Mutating a Minibinder Against a UBX Domain-Containing Protein

The target is a rosid UBX domain-containing protein, or possibly one domain of it: MLLQELERQLGAKEASLPKEPQADEENAITLLIRMPDGTRRGRRFLRSDKLQSLFNFIDIARVVKPNTYRLVRPYPRHAFGDGESESTLNDLGLTSKQEALFLELI

The starting minibinder has 77 residues: NIIEDLKEKIDYLDGKIDFIYYEIEQVLIEIRNNENDSSKKIEKLYKKLYELIEELREFKELKEIVEEIKEKAIKSQ

Predicted starting complex, target first:
Amino acid sequence: MLLQELERQLGAKEASLPKEPQADEENAITLLIRMPDGTRRGRRFLRSDKLQSLFNFIDIARVVKPNTYRLVRPYPRHAFGDGESESTLNDLGLTSKQEALFLELI
Amino acid sequence: NIIEDLKEKIDYLDGKIDFIYYEIEQVLIEIRNNENDSSKKIEKLYKKLYELIEELREFKELKEIVEEIKEKAIKSQ
């Protein structure tokens, strides 16, 4: 029962991801996330996409439980959490063509 | 403080190294997908790969230098 609910939630998160932009789109950025197990996951987003889309992308990897981590930009150092989920990447200053982030468990 | 600044620089370099590994992986996928295609496309992909490998070496060397500086700063406290 709880496993089936989790699988349904992760399926909804995957379905809600915005279309991955082409690499040559002007407002496309590549976000690369170092997961706690050392693996890396990367995907392109538009600067206008919400941070929630990035959390959804992380959650579908099934490496960490949803809502148990913060995203950290290492330089300049900044930690992003659930309170910013409705902000766009642009509003949060995640605007470089390549942004490398890591997870910090709560 | 200097030690915290050096830690942040190392984290930044780790991010750059992560991206270079990611780009190398993407180029290798393209090479495999085009192994029977035009030699000019494959040649450009290998050129990109070698450039990424050189860049990777440069960032790894820089990270080692910053790590050594940090260790020296810690020992001098």
């Amino acid at each position: 029962m709880l496993l089936q609910e989790l699988e349904r939630q992760l399926g909804a998160k995957e379905a809600s991801l915005p279309k991955e932009p082409q690499a040559d789109e002007e407002n496309a950025i590549t976000l690369l996330i170092r997961m706690p197990d050392g693996t890396r996951r990367g995907r392109r987003f538009l600067r206008s996409d919400k941070l929630q889309s990035l959390f959804n992308f992380i959650d579908i990897a099934r490496v960490v439980k949803p809502n148990t981590y913060r995203l950290v930009r290492p330089y300049p150092r900044h930690a992003f959490g659930d309170g910013e989920s409705e902000s766009t990447l642009n509003d949060l200053g995640l605007t470089s063509k390549q942004e490398a982030l890591f997870l910090e468990l709560i | 403080n200097i030690i915290e600044d050096l830690k942040e620089k190392i984290d930044y370099l780790d991010g750059k190294i992560d991206f270079i590994y990611y780009e190398i992986e993407q180029v290798l996928i393209e090479i495999r997908n085009n192994e029977n295609d035009s030699s000019k496309k494959i040649e450009k992909l290998y050129k990109k790969l070698y450039e990424l490998i050189e860049e990777l070496r440069e960032f790894k060397e820089l990270k080692e230098i910053v790590e050594e500086i940090k260790e020296k700063a810690i020992k001098s406290q």

The site spans target strand residues Thr30, Leu32, Arg40, Gly42, Arg43, Gln98, Glu99 and Ala100, and target loop residues Pro74, Tyr75 and Arg77. The binder meets it with its first helix, where mutations lie unless otherwise noted. Residues belong to the binder unless marked as the target's.

All structures are computed, and every outcome reflects a model's assessment of the interface rather than a measurement. Each trial is compared with the parent, the best design so far.

Q: Asp18 forms salt bridges with target Arg34 and Arg40. What does Asp18Glu do?

A: It is predicted to impair binding, and the model cannot place the binder reliably. The charge is unchanged, so the extra length may misalign the carboxylate in this setting.

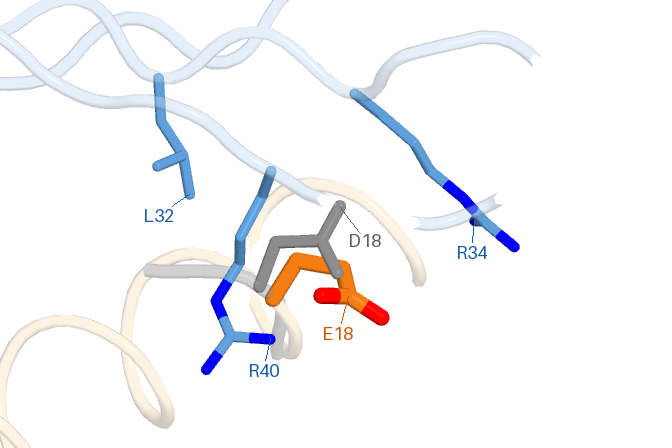
Asp18Glu is shown with the old side chain gray, the new one orange, and target Leu32, Arg34 and Arg40 blue. Here and below, any dashes link polar atoms that lie close in one sampled model; some don't hold up in repeat predictions, and the text doesn't count them.

Q: Asn1, in the opening loop, has no stable contact with the target. Does Asn1Ser matter?

A: The ranking hardly moves, and the parent stays. Ser1 is no more engaged, although Asp11 now rests against target Phe102.

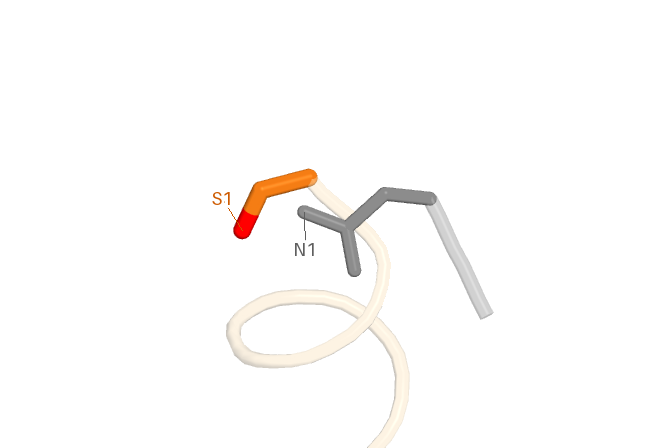
Asn1Ser is shown, with no target residue close enough to draw.

Q: Asp11 grazes target Pro74 and Arg77, and Gly15 grazes target Ala100. How does Asp11Phe with Gly15Leu fare?

A: The pair scores below the parent and has no dependable pose. Both mutations add hydrophobic bulk, and either might crowd the interface.

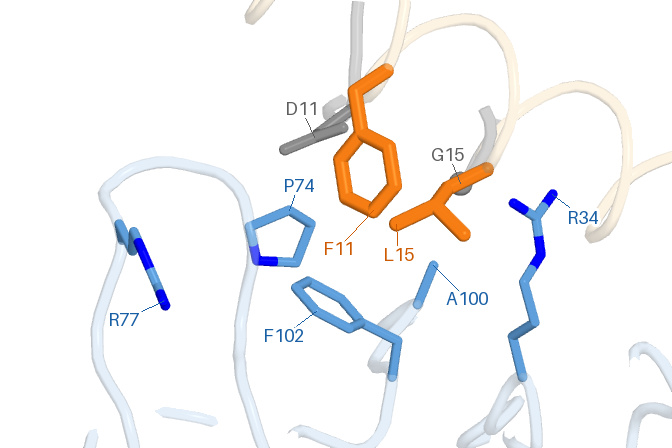
Asp11Phe and Gly15Leu appear with target Arg34, Pro74, Arg77, Ala100 and Phe102.

Q: What about Gly15Met alone, which puts a flexible side chain beside target Ala100?

A: It ranks worse, and its placement is uncertain. The helix may lie too close to the target here even for an adaptable side chain.

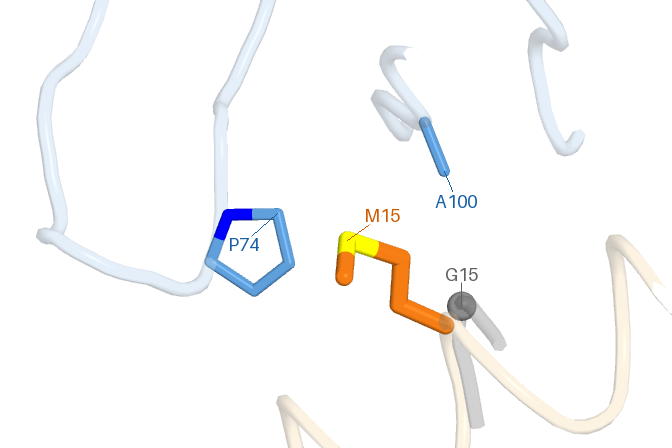
Gly15Met is drawn beside target Pro74 and Ala100.

Q: And Gly15Tyr, with an aromatic ring at that same spot by target Ala100?

A: It ranks far worse, with no convincing pose. Every larger residue tried here accompanies a loss, which suggests a lack of room.

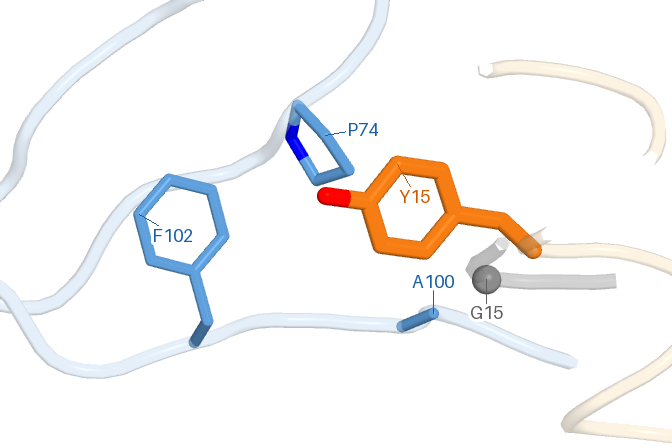
Gly15Tyr is shown with target Pro74, Ala100 and Phe102.

Q: Lys9 brushes target Tyr75, Tyr12 packs against that ring, and Tyr22 covers target Leu32 and Gly42. What follows from Lys9Met, Tyr12Val and Tyr22Thr?

A: Predicted binding is greatly impaired, and no reliable pose emerges. Replacing broad rings with short, branched side chains probably costs packing and may weaken the helix, though the effects cannot be separated.

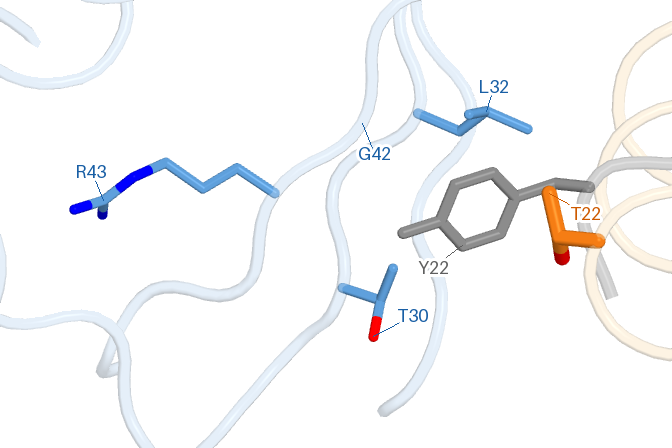
Tyr22Thr appears with target Thr30, Leu32, Gly42 and Arg43.

Q: Glu8 lies against target Arg77. What if Glu8Val is paired with Tyr22Arg, over target Leu32 and Gly42?

A: The variant scores far below the parent and cannot be placed with confidence. Arginine may be unwelcome on a hydrophobic patch near the target's own arginines, and losing the negative charge at position 8 could also contribute.

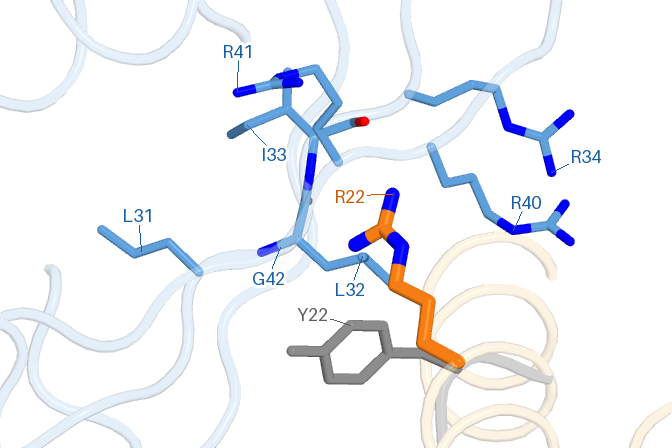
Tyr22Arg, laid onto the parent's pose, is shown with target residues including Leu32, Arg34, Arg40 and Gly42.

Q: How does Lys9Met, at the edge of target Tyr75, do with Tyr22Phe, which keeps a ring at the position facing target Leu32 and Gly42?

A: It ranks about level, so the parent stays. Met9 has no lasting contact, while Phe22 rests on target Thr30 and Leu32. Set beside the threonine and arginine variants, this suggests that the ring matters more than its hydroxyl.

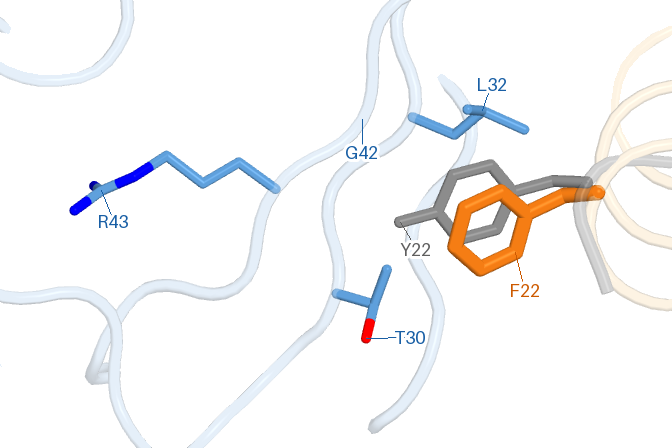
Tyr22Phe is drawn with target Thr30, Leu32, Gly42 and Arg43.

Q: Tyr12 leans on target Tyr75, and Asp14 just reaches target Arg34. What do Tyr12Thr and Asp14Ser do?

A: Together they underperform in silico, leaving the pose unresolved. Lost aromatic packing is a plausible cause, although this trial does not isolate it.

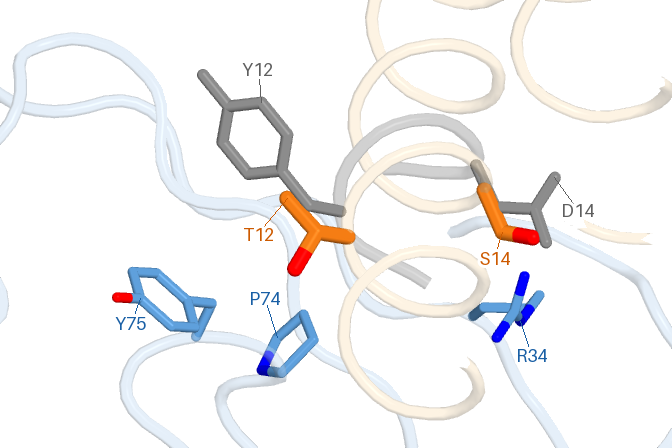
Tyr12Thr and Asp14Ser appear with target Arg34, Pro74 and Tyr75.

Q: Phe19 sits among target Thr30, Leu32, Gln98, Glu99 and Ala100, while Glu8 meets target Arg77 and Tyr12 meets target Tyr75. What comes of Glu8Tyr, Tyr12Val and Phe19Val?

A: The combination ranks worse and has no trustworthy pose. Once more a loss accompanies removal of the ring at position 12, but any of these mutations could contribute.

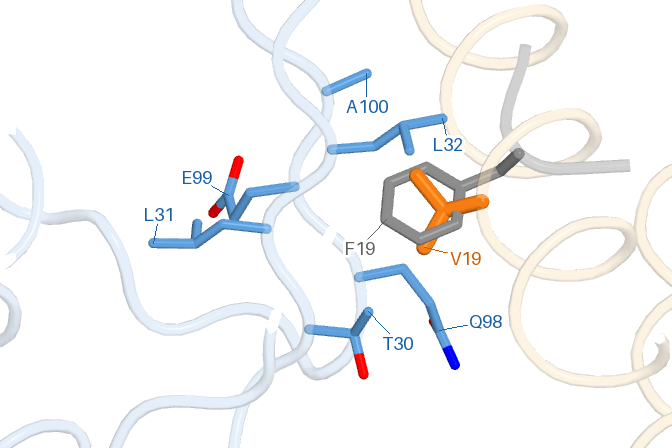
Phe19Val is shown among target Thr30, Leu32, Gln98, Glu99 and Ala100.

Q: Lys16 makes no consistent target contact. What happens when Lys16Gln accompanies Phe19Val, over target Leu32 and Ala100?

A: The pair is predicted to improve binding and becomes the parent. Gln16 hydrogen bonds to target Gln98, and Val19 fits against target Thr30, Leu32, Gln98 and Ala100. The pose shifts: Lys9 hydrogen bonds to target Tyr75, and Tyr22 reaches target Thr30 and hydrogen bonds to the backbone of target Gly42. Asp18 and Tyr21 stop packing against target Arg40. The smaller valine may let the helix settle differently, but neither mutation can take sole credit.

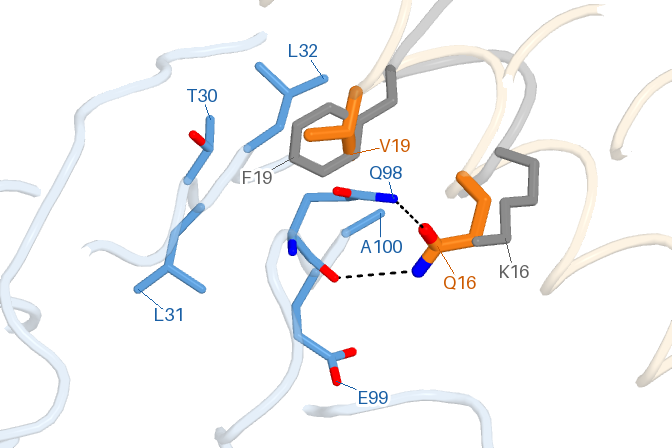
Lys16Gln and Phe19Val appear with target Thr30, Leu32, Gln98, Glu99 and Ala100.

Q: Now that Lys9 hydrogen bonds to target Tyr75, what does Lys9Met do alone?

A: Predicted binding is essentially unchanged, and Lys9 stays. Met9 lies against target Tyr75, so nonpolar contact may compensate for the hydrogen bond.

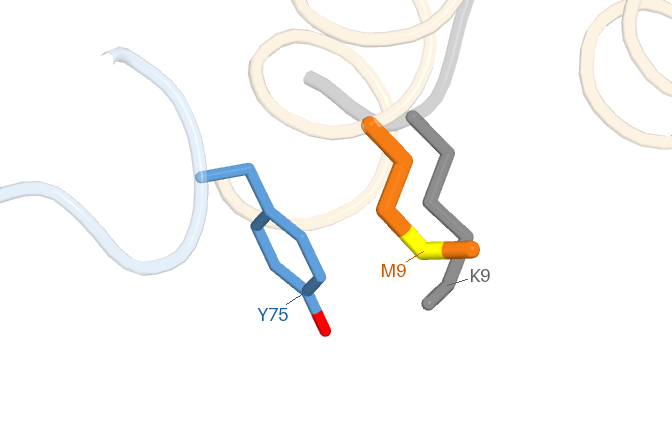
Lys9Met is drawn beside target Tyr75.

Q: Val19 nestles among target Thr30, Leu32, Gln98 and Ala100. How does Val19Tyr fare?

A: It scores far below the parent, with no credible placement. Phenylalanine fits the starting pose, so the shifted helix may leave too little room for a ring, or the hydroxyl may be costly to bury.

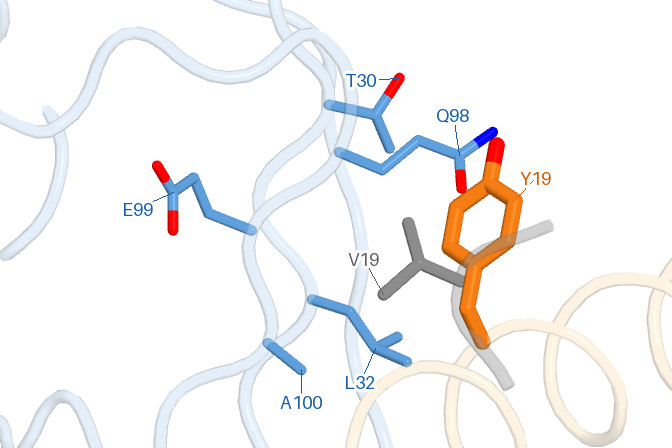
Val19Tyr is shown with target Thr30, Leu32, Gln98, Glu99 and Ala100.

Q: Gln16 hydrogen bonds to target Gln98. What is the effect of Gln16Thr?

A: It outperforms the parent in silico and is carried forward. Thr16 only skims target Gln98, but Ile20 now packs against that residue and Glu23 hydrogen bonds to it. Lys44 gains a salt bridge with target Asp24, while Lys9 loses its hydrogen bond to target Tyr75. The benefit may be indirect, with a shorter side chain letting its neighbours approach.

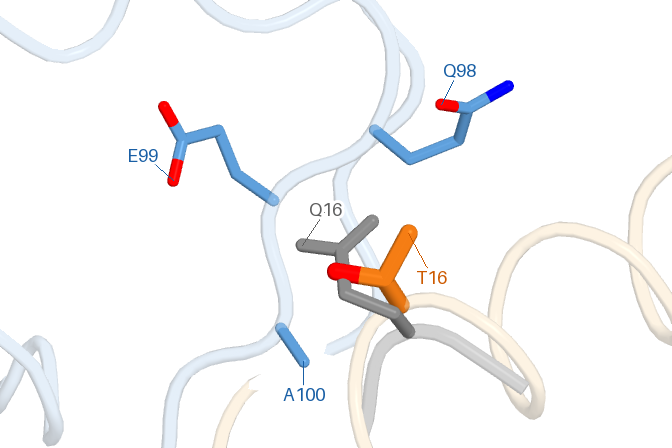
Gln16Thr appears with target Gln98, Glu99 and Ala100.

Q: Tyr12 contacts target Tyr75, Ile20 contacts target Gln98, and Glu23 packs and hydrogen bonds with target Thr30 and Gln98. What about Tyr12Phe, Ile20Glu and Glu23Asn?

A: This variant ranks far worse, and the model finds no firm pose. A charge replacing the packing at position 20, a shorter reach at 23 and the missing hydroxyl at 12 are all possible causes.

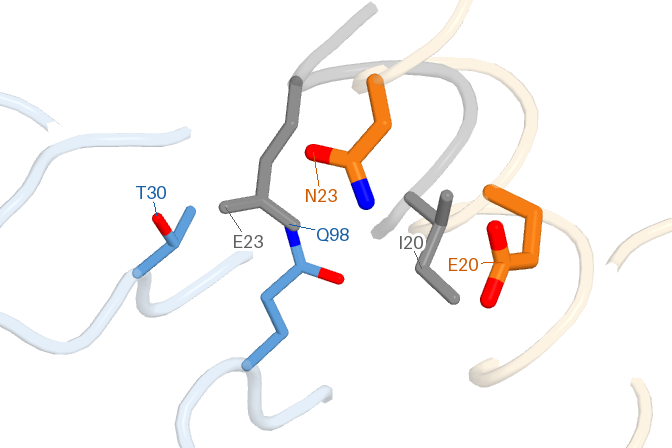
Ile20Glu and Glu23Asn are drawn with target Thr30 and Gln98.

Q: Glu8 now grazes target Tyr75, Thr16 grazes target Gln98, and Glu23 hydrogen bonds to target Thr30 and Gln98. How do Glu8Asn, Thr16Gln and Glu23Leu perform together?

A: They score above the parent, and all are kept. Asn8 packs against target Arg77, which gains a salt bridge with Asp11. Gln16 hydrogen bonds to the backbone and side chain of target Gln98, while Leu23 only brushes target Thr30 and Gln98. Val19 loses its packing with target Thr30, Ile20 its packing with target Gln98, and Lys44 its salt bridge. Since threonine outranks glutamine at 16 in the earlier background, either the preference depends on the neighbours or the other mutations outweigh a cost.

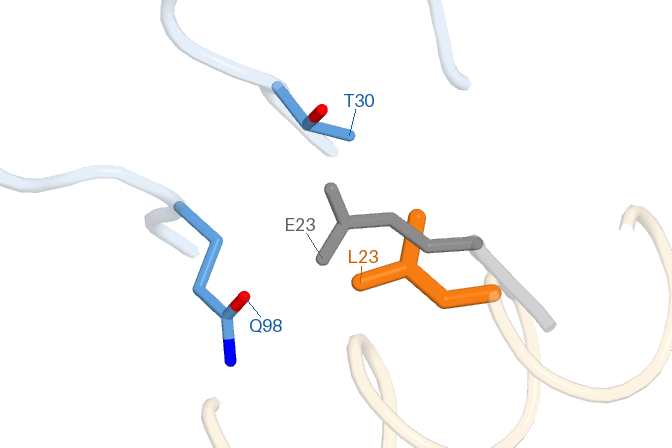
Glu23Leu is shown beside target Thr30 and Gln98.

Q: Asp5 lightly touches target Tyr75, Asn8 rests on target Arg77, and Asp18 pairs with target Arg40. What does lengthening each through Asp5Glu, Asn8Gln and Asp18Glu do?

A: The result is roughly a tie, and the parent stays. Glu5 hydrogen bonds to target Tyr75, Gln8 packs against target Tyr75 and Arg77, and Glu18 moves its salt bridge to target Arg34. The earlier penalty for Asp18Glu may depend on the pose, or be offset here.

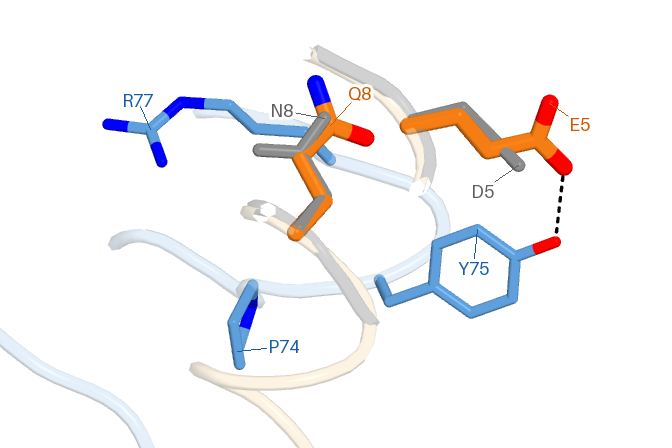
Asp5Glu and Asn8Gln appear with target Pro74, Tyr75 and Arg77.

Q: Neither Ile3 nor Asp14 holds a target contact in this parent. What follows from Ile3Val and Asp14Ser?

A: They score about the same and are not adopted. Neither new residue engages the target, and the salt bridge from Asp11 to target Arg77 disappears, suggesting that it is dispensable. The tolerance of serine also points tentatively to Tyr12Thr as the trouble in their earlier pairing.

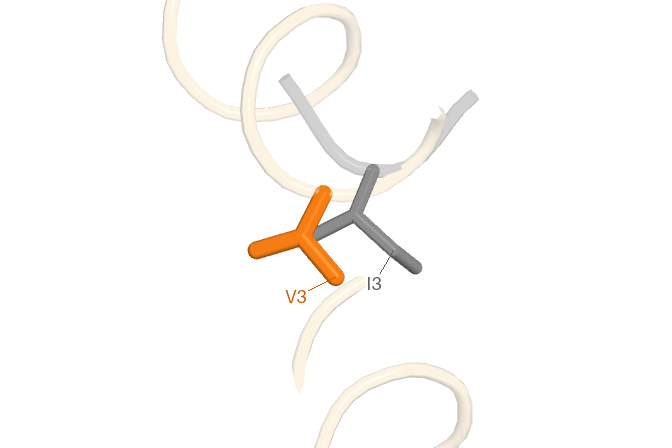
Ile3Val is shown, with no target residue near enough to include.

Q: Glu30 and, on the second helix, Lys48 both lack persistent target contacts. Do Glu30Ala and Lys48Arg change anything?

A: There is no clear change in rank, so the parent is retained. Ala30 remains unengaged and Arg48 only just reaches target Gln98, as might be expected of peripheral positions.

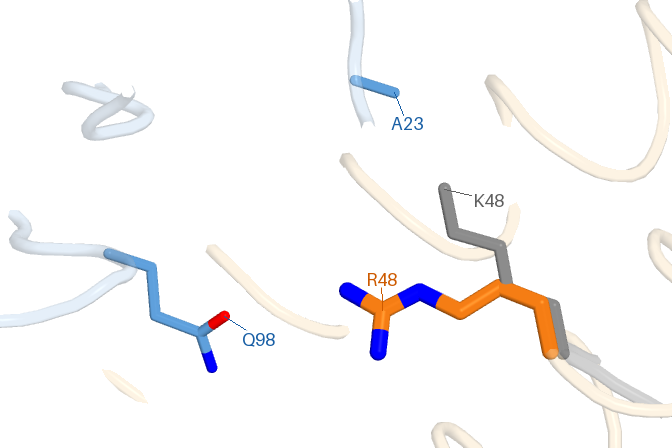
Lys48Arg is drawn with target Ala23 and Gln98.

The best design overall carries Glu8Asn, Lys16Gln, Phe19Val and Glu23Leu. It ranks far better than the start, and its interface is predicted with confidence. Its sequence is: NIIEDLKNKIDYLDGQIDVIYYLIEQVLIEIRNNENDSSKKIEKLYKKLYELIEELREFKELKEIVEEIKEKAIKSQ

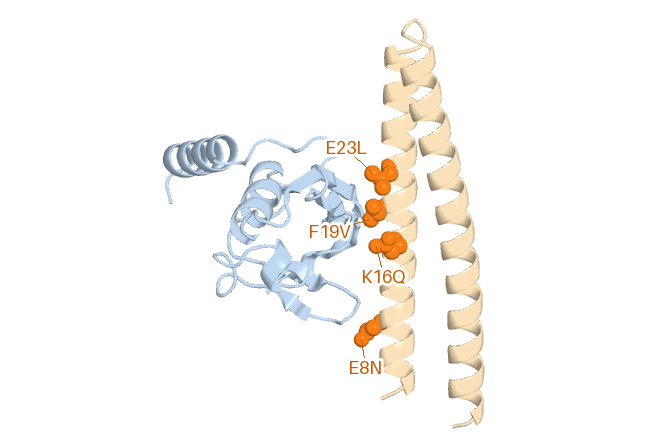
The final complex shows the target in pale blue and the binder in pale orange, with side chains that differ from the start as orange spheres.

The predictions favor a helix that brings an aromatic ring to each end of the site. Tyr12 lies against target Tyr75, while Tyr22 covers target Thr30, Leu32 and Gly42 and hydrogen bonds to the glycine's backbone. Phenylalanine appears acceptable at 22. Every variant lacking either ring ranks worse, although each carries other mutations too. Between the rings, the predictions favor modest size: glycine at 15, and valine at 19 against target Leu32, Gln98 and Ala100, a choice that succeeds in company with a change at 16.

Polar contacts complete the modelled interface. Position 16 suits a neutral polar residue near target Gln98, either glutamine or threonine depending on context, and Asp18 supplies a negative charge for target Arg40. Asn8 and Asp11 meet target Arg77 and Lys9 meets target Tyr75, though these contacts seem more forgiving. The predictions argue against bulk at 15, tyrosine at 19, short branched replacements for the rings and arginine at 22, and they show little gain from the mutations tried away from the contact face.